Supplementary note: single-residue swaps in a minibinder against an HD superfamily hydrolase from Cytophagales

The target is an HD superfamily hydrolase from Cytophagales, and the sequence shown may be one domain of it. HD proteins are named for the conserved histidine and aspartate residues that typically bind metal in their active sites. The binder is a 94-residue minibinder. All structures and binding outcomes given here are computed; none has been measured in a laboratory.

Target sequence: MDSNTKVTKNNFEGANFLLVSWVDMVANFSLPEDKDVEIFTLLGIQYKEDTRHYHNWEHVKTMLKGLYDYPDRINDILSIELAIWFHDSIYVPLRKDNESRSAKFFHEQLSLYLPIERVRKVMNYIEATKSHSKTTDKDLQVLLDLDLAILGQPKKIYQKYSQQVREEFGYVPNFLYKRGRKLVLKIFLDKATIYQTSFFKEKLEEQARENIQDELDSL
Starting binder sequence: MTELQEFVLFLRRRFGRDFEGRNPEAAERLNALMDDILSGTLTPEQARDELEAIRDAWRASGALRRDRRLFRVLYYFLNYFYLNDDDFFFFDDD

Here is the predicted structure of the unmutated complex.
């Protein structure tokens, strides 16, 4: 990412940051005619679905801002960008295959226009956001930590996120939601570390564990 | 510099001024709007109104179907306004 692109993006707020980020990213490949517009429209329809209280444009924007502000070396920023844009493109609460469906959607939209190695890498990155399993791929570590950065935010921001997730599962009775949420939160607390990069561990690990324990105690 | 002026400069950097379009009159009108924005003579609301008038005129003339580069610029330019209003603009016409 050159410095001109980074500075230009920082001058934009809200949804306009997304527009500029998208246009700059797609300039890195040759797309026919208005394919970039077609894909952005499809992503917009998905991320603006009325049922998406957390897994929406704001989530994509937050991850992209974190990526561009990340202080250490990134070897393949384009693959991380692509994964961020697509990783929640398909999202139906309670489905077990959202990440695989999102990877398939990425493949359907862009596989003809990217080298096959990049297609496979981005699909693997999207699928990895399901479990955030430990990896030695330093670029993937950044993607996974960006996806989990919300956990380590100040308490008020975490509580808003937690409420937004509850709202996405609004049709689920409280006792079932609490049971499932407890299981997810315990999985994070059982990890030796929630984050994989030194930067996110140092910045967010302690706060994330406190936030998760506080929510777990309240369920 | 306002966020709208920054966005217009961004569009110019990415798409240029000639738009390689089949409709020079449409491209000229859009460039005139961009020049007026950069000169500071328009409010964002006035710019949006003119952009929507350009969209309507181009749609009526068939320019959007004939010139997909102008369509792309218009799409992103309109969404600068619409996405921030909790809306989303797209052309679903042929």
């Amino acid at each position: 990412m050159d410095s001109n692109t980074k500075v230009t993006k920082n001058n934009f707020e809200g949804a306009n940051f997304l527009l500029v980020s998208w246009v700059d990213m797609v300039a890195n490949f040759s797309l026919p005619e208005d394919k970039d517009v077609e894909i952005f429209t499809l992503l917009g329809i998905q991320y603006k679905e009325d049922t998406r209280h957390y897994h929406n444009w704001e989530h994509v924007k937050t991850m992209l801002k974190g990526l561009y502000d990340y202080p250490d070396r990134i070897n393949d920023i384009l693959s991380i960008e692509l994964a961020i844009w697509f990783h929640d493109s398909i999202y139906v609460p309670l489905r077990k295959d959202n990440e695989s469906r999102s990877a398939k959607f990425f493949h359907e939209q862009l596989s003809l226009y990217l080298p096959i190695e990049r297609v496979r890498k981005v699909m693997n990155y999207i699928e990895a956001t399901k479990s955030h399993s430990k990896t030695t791929d330093k670029d993937l570590q950044v993607l996974l930590d960006l996806d989990l950065a919300i956990l380590g935010q100040p308490k008020k921001i975490y509580q808003k996120y937690s409420q937004q997730v509850r709202e996405e599962f609004g049709y689920v009775p409280n006792f079932l939601y609490k049971r499932g949420r407890k299981l997810v939160l315990k999985i994070f607390l059982d990890k030796a570390t929630i984050y994989q990069t030194s930067f996110f561990k140092e910045k967010l690990e302690e706060q994330a564990r406190e936030n998760i324990q506080d929510e777990l105690d309240s369920l | 510099m306002t966020e709208l002026q920054e966005f217009v400069l961004f569009l110019r950097r990415r798409f240029g001024r000639d738009f390689e379009g089949r409709n020079p009159e449409a491209a000229e009108r859009l460039n005139a709007l961009m020049d007026d924005i950069l000169s500071g003579t328009l409010t964002p609301e006035q710019a949006r109104d003119e952009l929507e008038a350009i969209r309507d005129a181009w749609r009526a003339s068939g320019a959007l179907r004939r010139d997909r580069r102008l369509f792309r610029v218009l799409y992103y330019f309109l969404n600068y306004f619409y996405l921030n209003d909790d809306d989303f603009f797209f052309f679903d016409d042929d």

The site on the target is built mostly from helices, with short loop stretches at Phe12, Glu13 and Glu33. It has two characters. One part is largely greasy, with Ala15, Leu19, Val20, Trp22, Val23, Phe40 and Trp57. The other is acidic, with Glu33, Asp34, Asp36 and Glu38 around Val37. The starting binder meets it with two helices, helix 1 (including Glu3, Phe7, Phe10 and Phe15) and helix 4 (including Arg68, Arg72, Tyr76 and Leu83), and with a few residues of its C-terminal tail. Each round tests a swap on the parent sequence, the best design so far, and a swap is carried forward only if it is predicted to improve on that parent.

Round 1 tests Glu6Arg, in helix 1 of the binder, and the swap is predicted to be neutral, so the parent sequence stands. Glu6 lies against target Phe12; Arg6 keeps that contact and adds target Asn11. Elsewhere, binder Arg72 gains a hydrogen bond to the backbone of target Glu33. Reversing the charge appears to matter little here, perhaps because the contact with Phe12 survives.

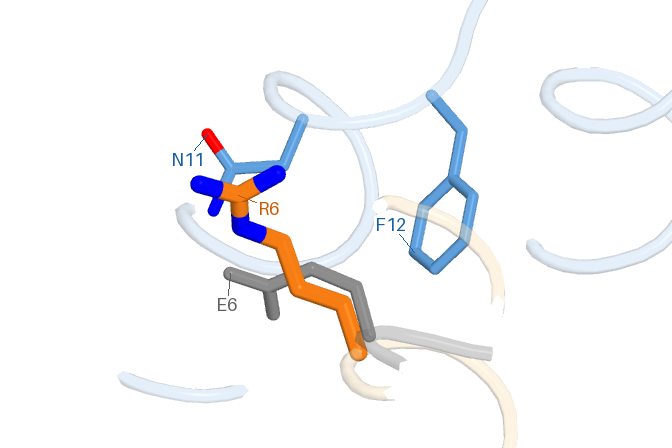
Close-up of Glu6Arg with target residues Asn11 and Phe12, the old side chain in gray, the new one in orange and the target in blue. Each close-up shows one of several predicted models, with close polar atoms joined by dashes; the text counts only contacts that most of the models share.

Round 2 tests Arg72His, in helix 4, and the variant is expected to be a much weaker binder than the parent sequence, which is kept. Arg72 rests against target Asp34 and Val37 and forms a salt bridge with target Asp36. His72 touches Glu33 and Val37 and has only a hydrogen bond to Asp36. A likely reason is charge: histidine is smaller than arginine and mostly uncharged at neutral pH, a poor exchange beside so many acids.

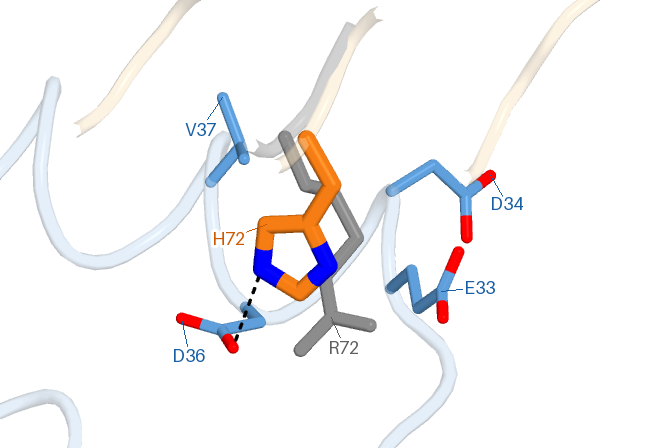
Close-up of Arg72His with target residues Glu33, Asp34, Asp36 and Val37.

Round 3 tests Leu83Glu, further along helix 4. It is computed to be unfavorable, and the parent sequence stays. Leu83 sits among target Ala15, Leu19 and Phe40, whereas Glu83 retains only Ala15. Binder Tyr76 also loses its hydrogen bond to target Trp22, Asn84 its bond to the backbone of Ala15, and Phe88 its contact with target Thr41, while Arg72 gains a bond to the backbone of Glu33. A charged side chain probably suits this greasy pocket badly.

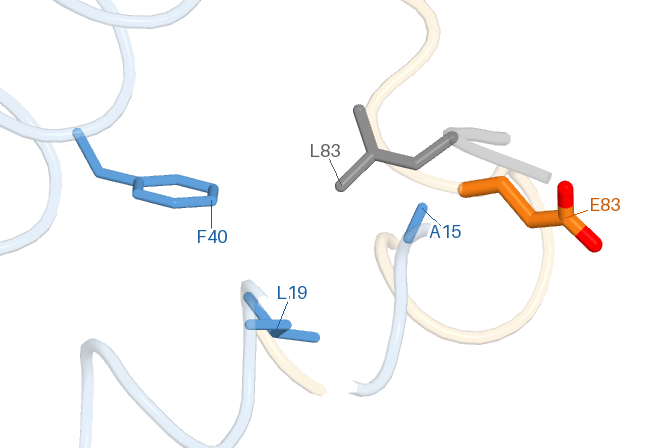
Close-up of Leu83Glu with target residues Ala15, Leu19 and Phe40.

Round 4 returns to the same position with Leu83Val, which is predicted to bind worse than the parent sequence and is not kept. Val83 still meets target Ala15 and Leu19 but no longer reaches Phe40. Two contacts elsewhere also go: the salt bridge from binder Arg68 to target Asp34, and Phe88 against target Thr41. Valine is greasy but smaller than leucine, so the pocket may be left underfilled.

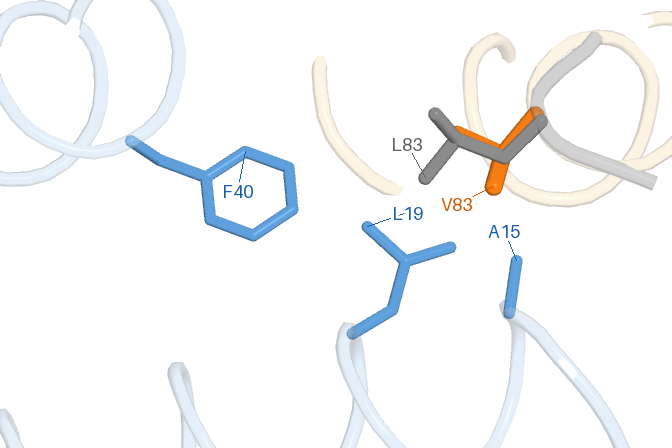
Close-up of Leu83Val with target residues Ala15, Leu19 and Phe40.

Round 5 tests Leu83Tyr, and this swap is predicted to be strongly deleterious; the parent sequence remains. The model does not settle on a reliable placement for the variant, so there are no new contacts to compare with those of Leu83. Tyrosine is larger than leucine and carries a polar hydroxyl, and either feature could be at odds with the pocket.

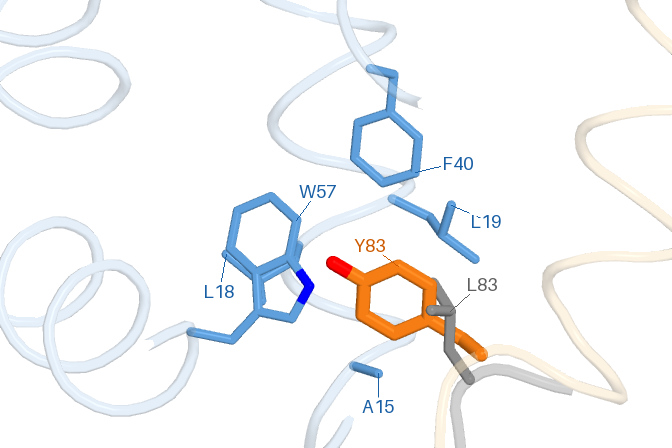
Close-up of Leu83Tyr with target residues Ala15, Leu18, Leu19, Phe40 and Trp57.

Round 6 tests Tyr80Phe, one turn before Leu83 on helix 4. The swap is predicted to be beneficial, and the variant becomes the new parent sequence. Before and after, the side chain lies against target Asn16, so the listed contacts do not explain the gain. The swap removes only a hydroxyl group, and one possible reading is that this polar group gains nothing at the interface.

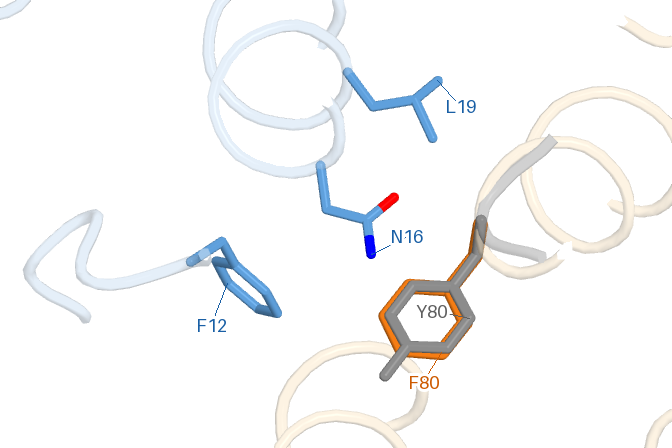
Close-up of Tyr80Phe with target residues Phe12, Asn16 and Leu19.

Round 7 tests Arg66Glu, in the loop before helix 4, and binding is predicted to be essentially unchanged, leaving the parent sequence in place. Neither Arg66 nor Glu66 has a steady contact with the target. That fits a position outside the interface, where even a reversal of charge has little to act on.

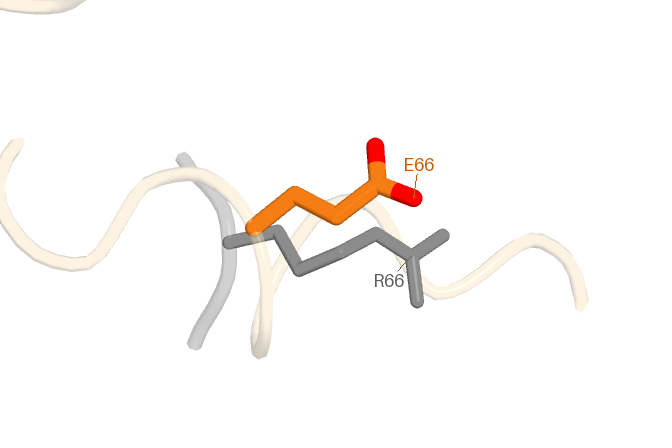
Close-up of Arg66Glu, with no target residue close enough to be drawn.

Round 8 tests Leu83Ile, now alongside Phe80, and it is predicted to be neutral; the parent sequence is retained. Ile83 keeps target Ala15, Leu19 and Phe40, adds Asn16, and makes a hydrogen bond to Lys48 through its own backbone. Isoleucine matches leucine in size and greasiness, which probably explains why it is tolerated. The added contacts bring no predicted gain.

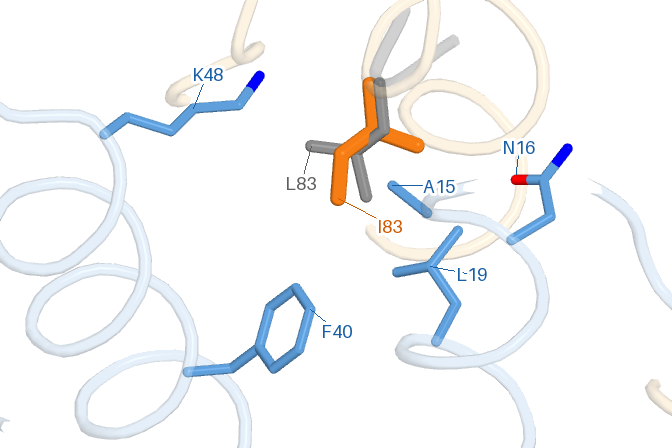
Close-up of Leu83Ile with target residues Ala15, Asn16, Leu19, Phe40 and Lys48.

Round 9 tests Asn84Ser, beside Leu83 on helix 4. This one is predicted to diminish binding, so the parent sequence holds. The side chain of Asn84 forms a hydrogen bond to the backbone of target Ala15; Ser84 bonds to target Asn16 instead. Binder Asp87 gains a backbone hydrogen bond to Lys48, which does not make up the difference. Serine is shorter than asparagine, and that may cost it the bond to Ala15.

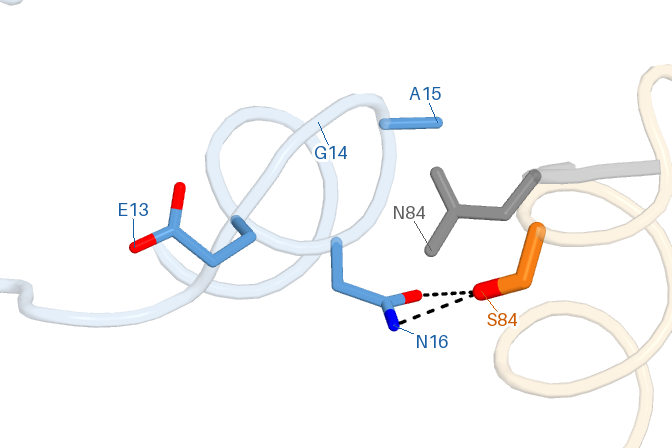
Close-up of Asn84Ser with target residues Glu13, Gly14, Ala15 and Asn16.

Round 10 tests Phe7Asn, in helix 1, and the result is predicted to bind much worse than the parent sequence, which stays. Phe7 lies against target Phe12, Leu19 and Val20, while Asn7 only grazes Asn16. Glu3 loses both its contacts with the Phe12 and Glu13 stretch, and Arg14 its contact with target Asp24. New contacts appear from Phe10 to Phe12 and from Arg69 and Arg72 to Glu33, without rescuing the prediction. Replacing a large aromatic with a small polar side chain probably gives up greasy contact.

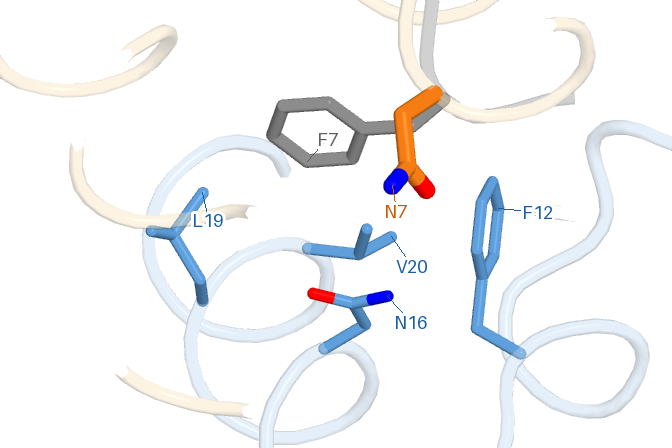
Close-up of Phe7Asn with target residues Phe12, Asn16, Leu19 and Val20.

Round 11 tests Phe7Gln at the same place, and it too is computed to be highly unfavorable; the parent sequence is unchanged. Gln7 rests against target Asn16 and loses Phe12, Leu19 and Val20. The binder also shifts on the target, and Glu6 no longer meets Phe12. Glutamine is longer than asparagine but still polar, so extra length alone does not appear to replace the aromatic ring.

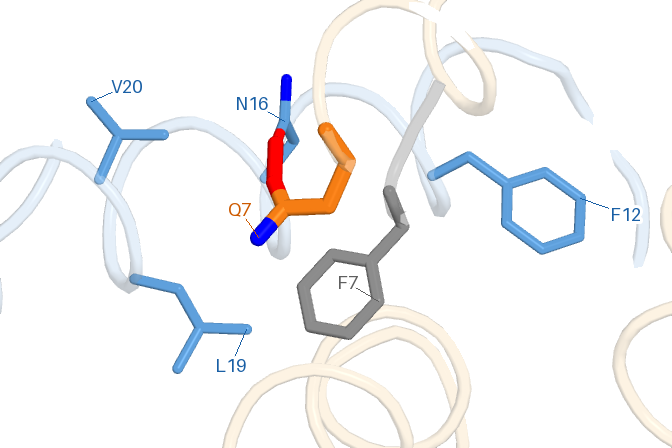
Close-up of Phe7Gln with target residues Phe12, Asn16, Leu19 and Val20.

Round 12 tests Phe91Glu, in the C-terminal tail. It is predicted to boost binding, and the variant becomes the parent sequence. Residue 91 has no steady target contact before or after, but the binder's placement shifts. Glu3 now bonds to target Asn16 through its backbone, Phe7 meets Asn16, and Arg68 forms a salt bridge with Glu38, while Glu3 and Glu6 give up their earlier contacts with Phe12 and Glu13. The contacts do not show why a change in the tail has this effect.

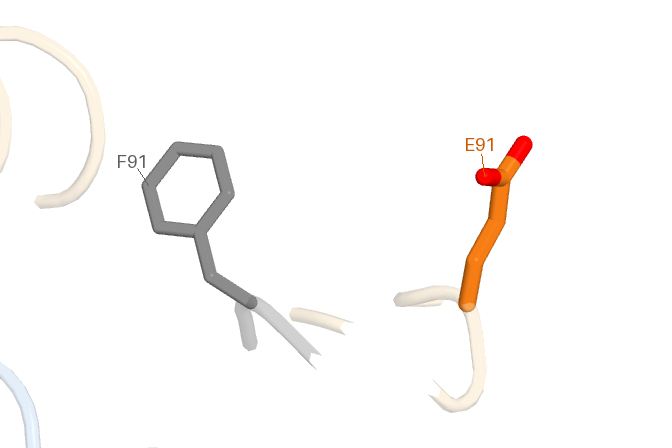
Close-up of Phe91Glu, with the old binder laid onto the new pose and no target residue close enough to be drawn.

Round 13 tests Arg72Ala, and the variant is expected to be a far weaker binder than the parent sequence, which is kept. In this parent Arg72 lies against target Glu33, Asp36 and Val37; Ala72 keeps only Glu33. The Arg68 salt bridge with Glu38 disappears, and Glu3 and Glu6 return to their earlier contacts around Phe12. Alanine has neither the length nor the charge of arginine, which probably matters beside this acidic patch.

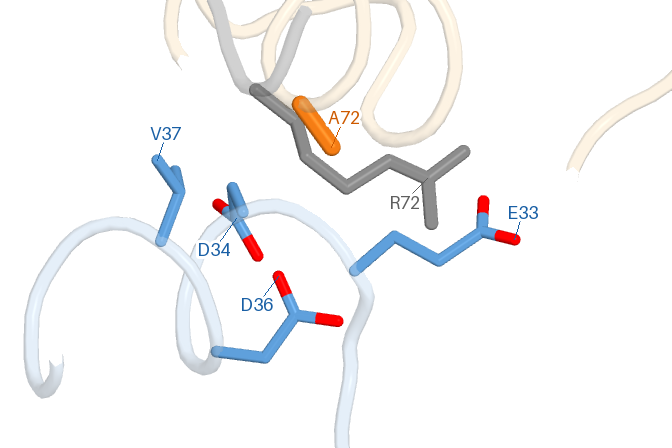
Close-up of Arg72Ala with target residues Glu33, Asp34, Asp36 and Val37.

Round 14 tests Thr41Arg, in a loop of the binder (not to be confused with the target's own Thr41). The swap is predicted to make no real difference, and the parent sequence continues. Neither side chain has a steady contact with the target, consistent with a position away from the interface.

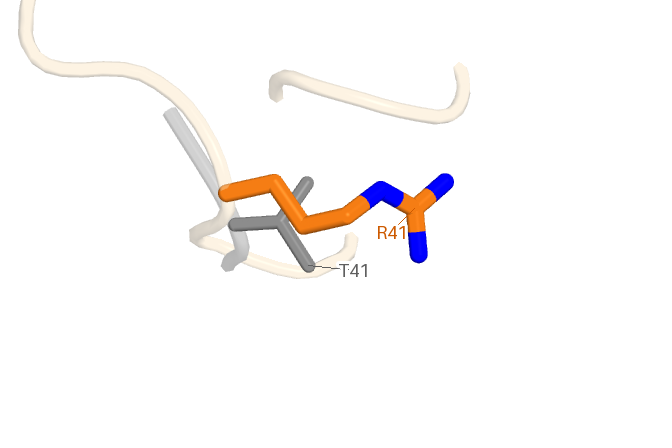
Close-up of the binder swap Thr41Arg, with no target residue close enough to be drawn.

Round 15 tests Phe71Arg, in helix 4, with binding predicted to be about equal to that of the parent sequence, which stays. Phe71 lies against target Asp34, Val37 and Glu38. Arg71 keeps only Asp34 but adds a salt bridge to it. Nearby, Arg68 loses its salt bridge with Glu38 while Arg72 gains one with Asp36. A new charge pairing may offset the lost contacts.

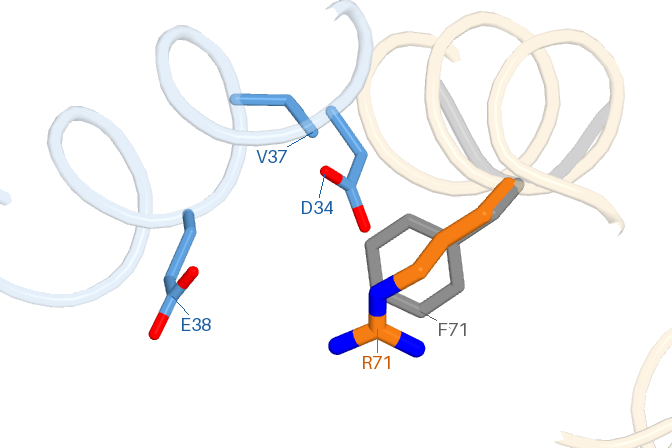
Close-up of Phe71Arg with target residues Asp34, Val37 and Glu38.

Round 16 tests Arg69Lys, also in helix 4, and the outcome is predicted to be neutral, with the parent sequence kept. Arg69 both touches target Glu33 and forms a salt bridge with it; Lys69 keeps the touch but not the salt bridge. Phe10 gains Phe12, and Phe71 loses Glu38. Both side chains are positively charged, which may be enough beside an acid.

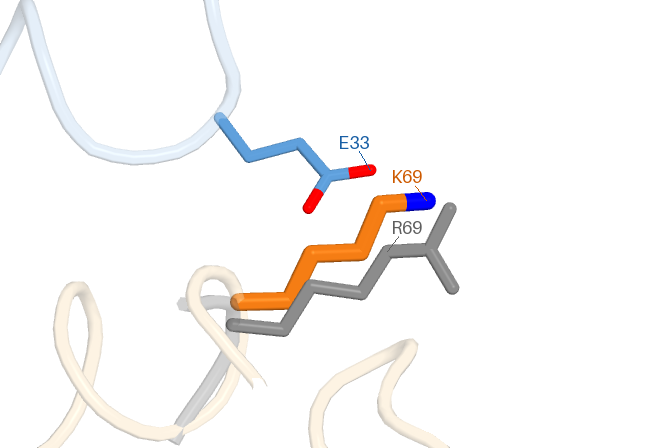
Close-up of Arg69Lys with target residue Glu33.

Round 17 tests Arg13Gln, in helix 1, and it is computed to be neither favorable nor unfavorable, so the parent sequence stands. Residue 13 has no steady target contact in either form, and losing its charge appears to have little consequence.

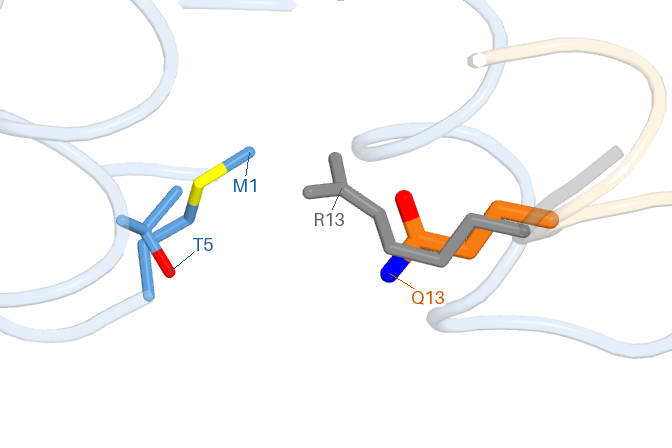
Close-up of Arg13Gln with target residues Met1 and Thr5.

The best design overall is therefore the starting binder with Tyr80Phe+Phe91Glu, and it is predicted to bind much better than the start.

Final binder sequence: MTELQEFVLFLRRRFGRDFEGRNPEAAERLNALMDDILSGTLTPEQARDELEAIRDAWRASGALRRDRRLFRVLYYFLNFFYLNDDDFFFEDDD

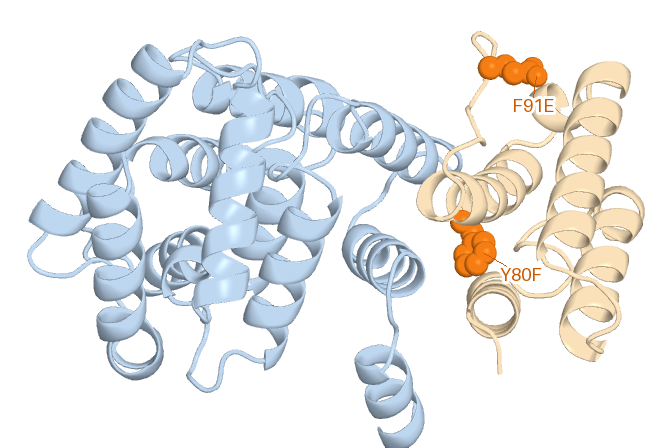
The whole final complex, with the target in pale blue, the binder in pale orange and the side chains that differ from the start as orange spheres.

Taken together, the predictions favor a binder that answers both characters of this site. Facing Ala15, Leu19 and Phe40 of the target, position 83 wants a mid-sized greasy side chain: leucine and isoleucine serve about equally, while valine, glutamate and tyrosine all do worse. At position 7, phenylalanine is strongly preferred over asparagine and glutamine, though no other greasy residue is tried. Position 80 favors phenylalanine over tyrosine, and position 84 favors asparagine over serine.

Against the acidic patch, position 72 wants arginine; both histidine and alanine are predicted to be costly. Position 69 accepts arginine or lysine, and position 71 accepts phenylalanine or arginine. Positions 6, 13, 41 and 66 tolerate the single swap tried at each. Glutamate at position 91 is favored over phenylalanine for reasons the contacts leave open. Other apparent contact residues, such as Phe10, Arg68 and Tyr76, are never varied, so their importance is only suggested by the model. What to avoid is polar or poorly sized side chains in the greasy pocket, and the loss of arginine at position 72.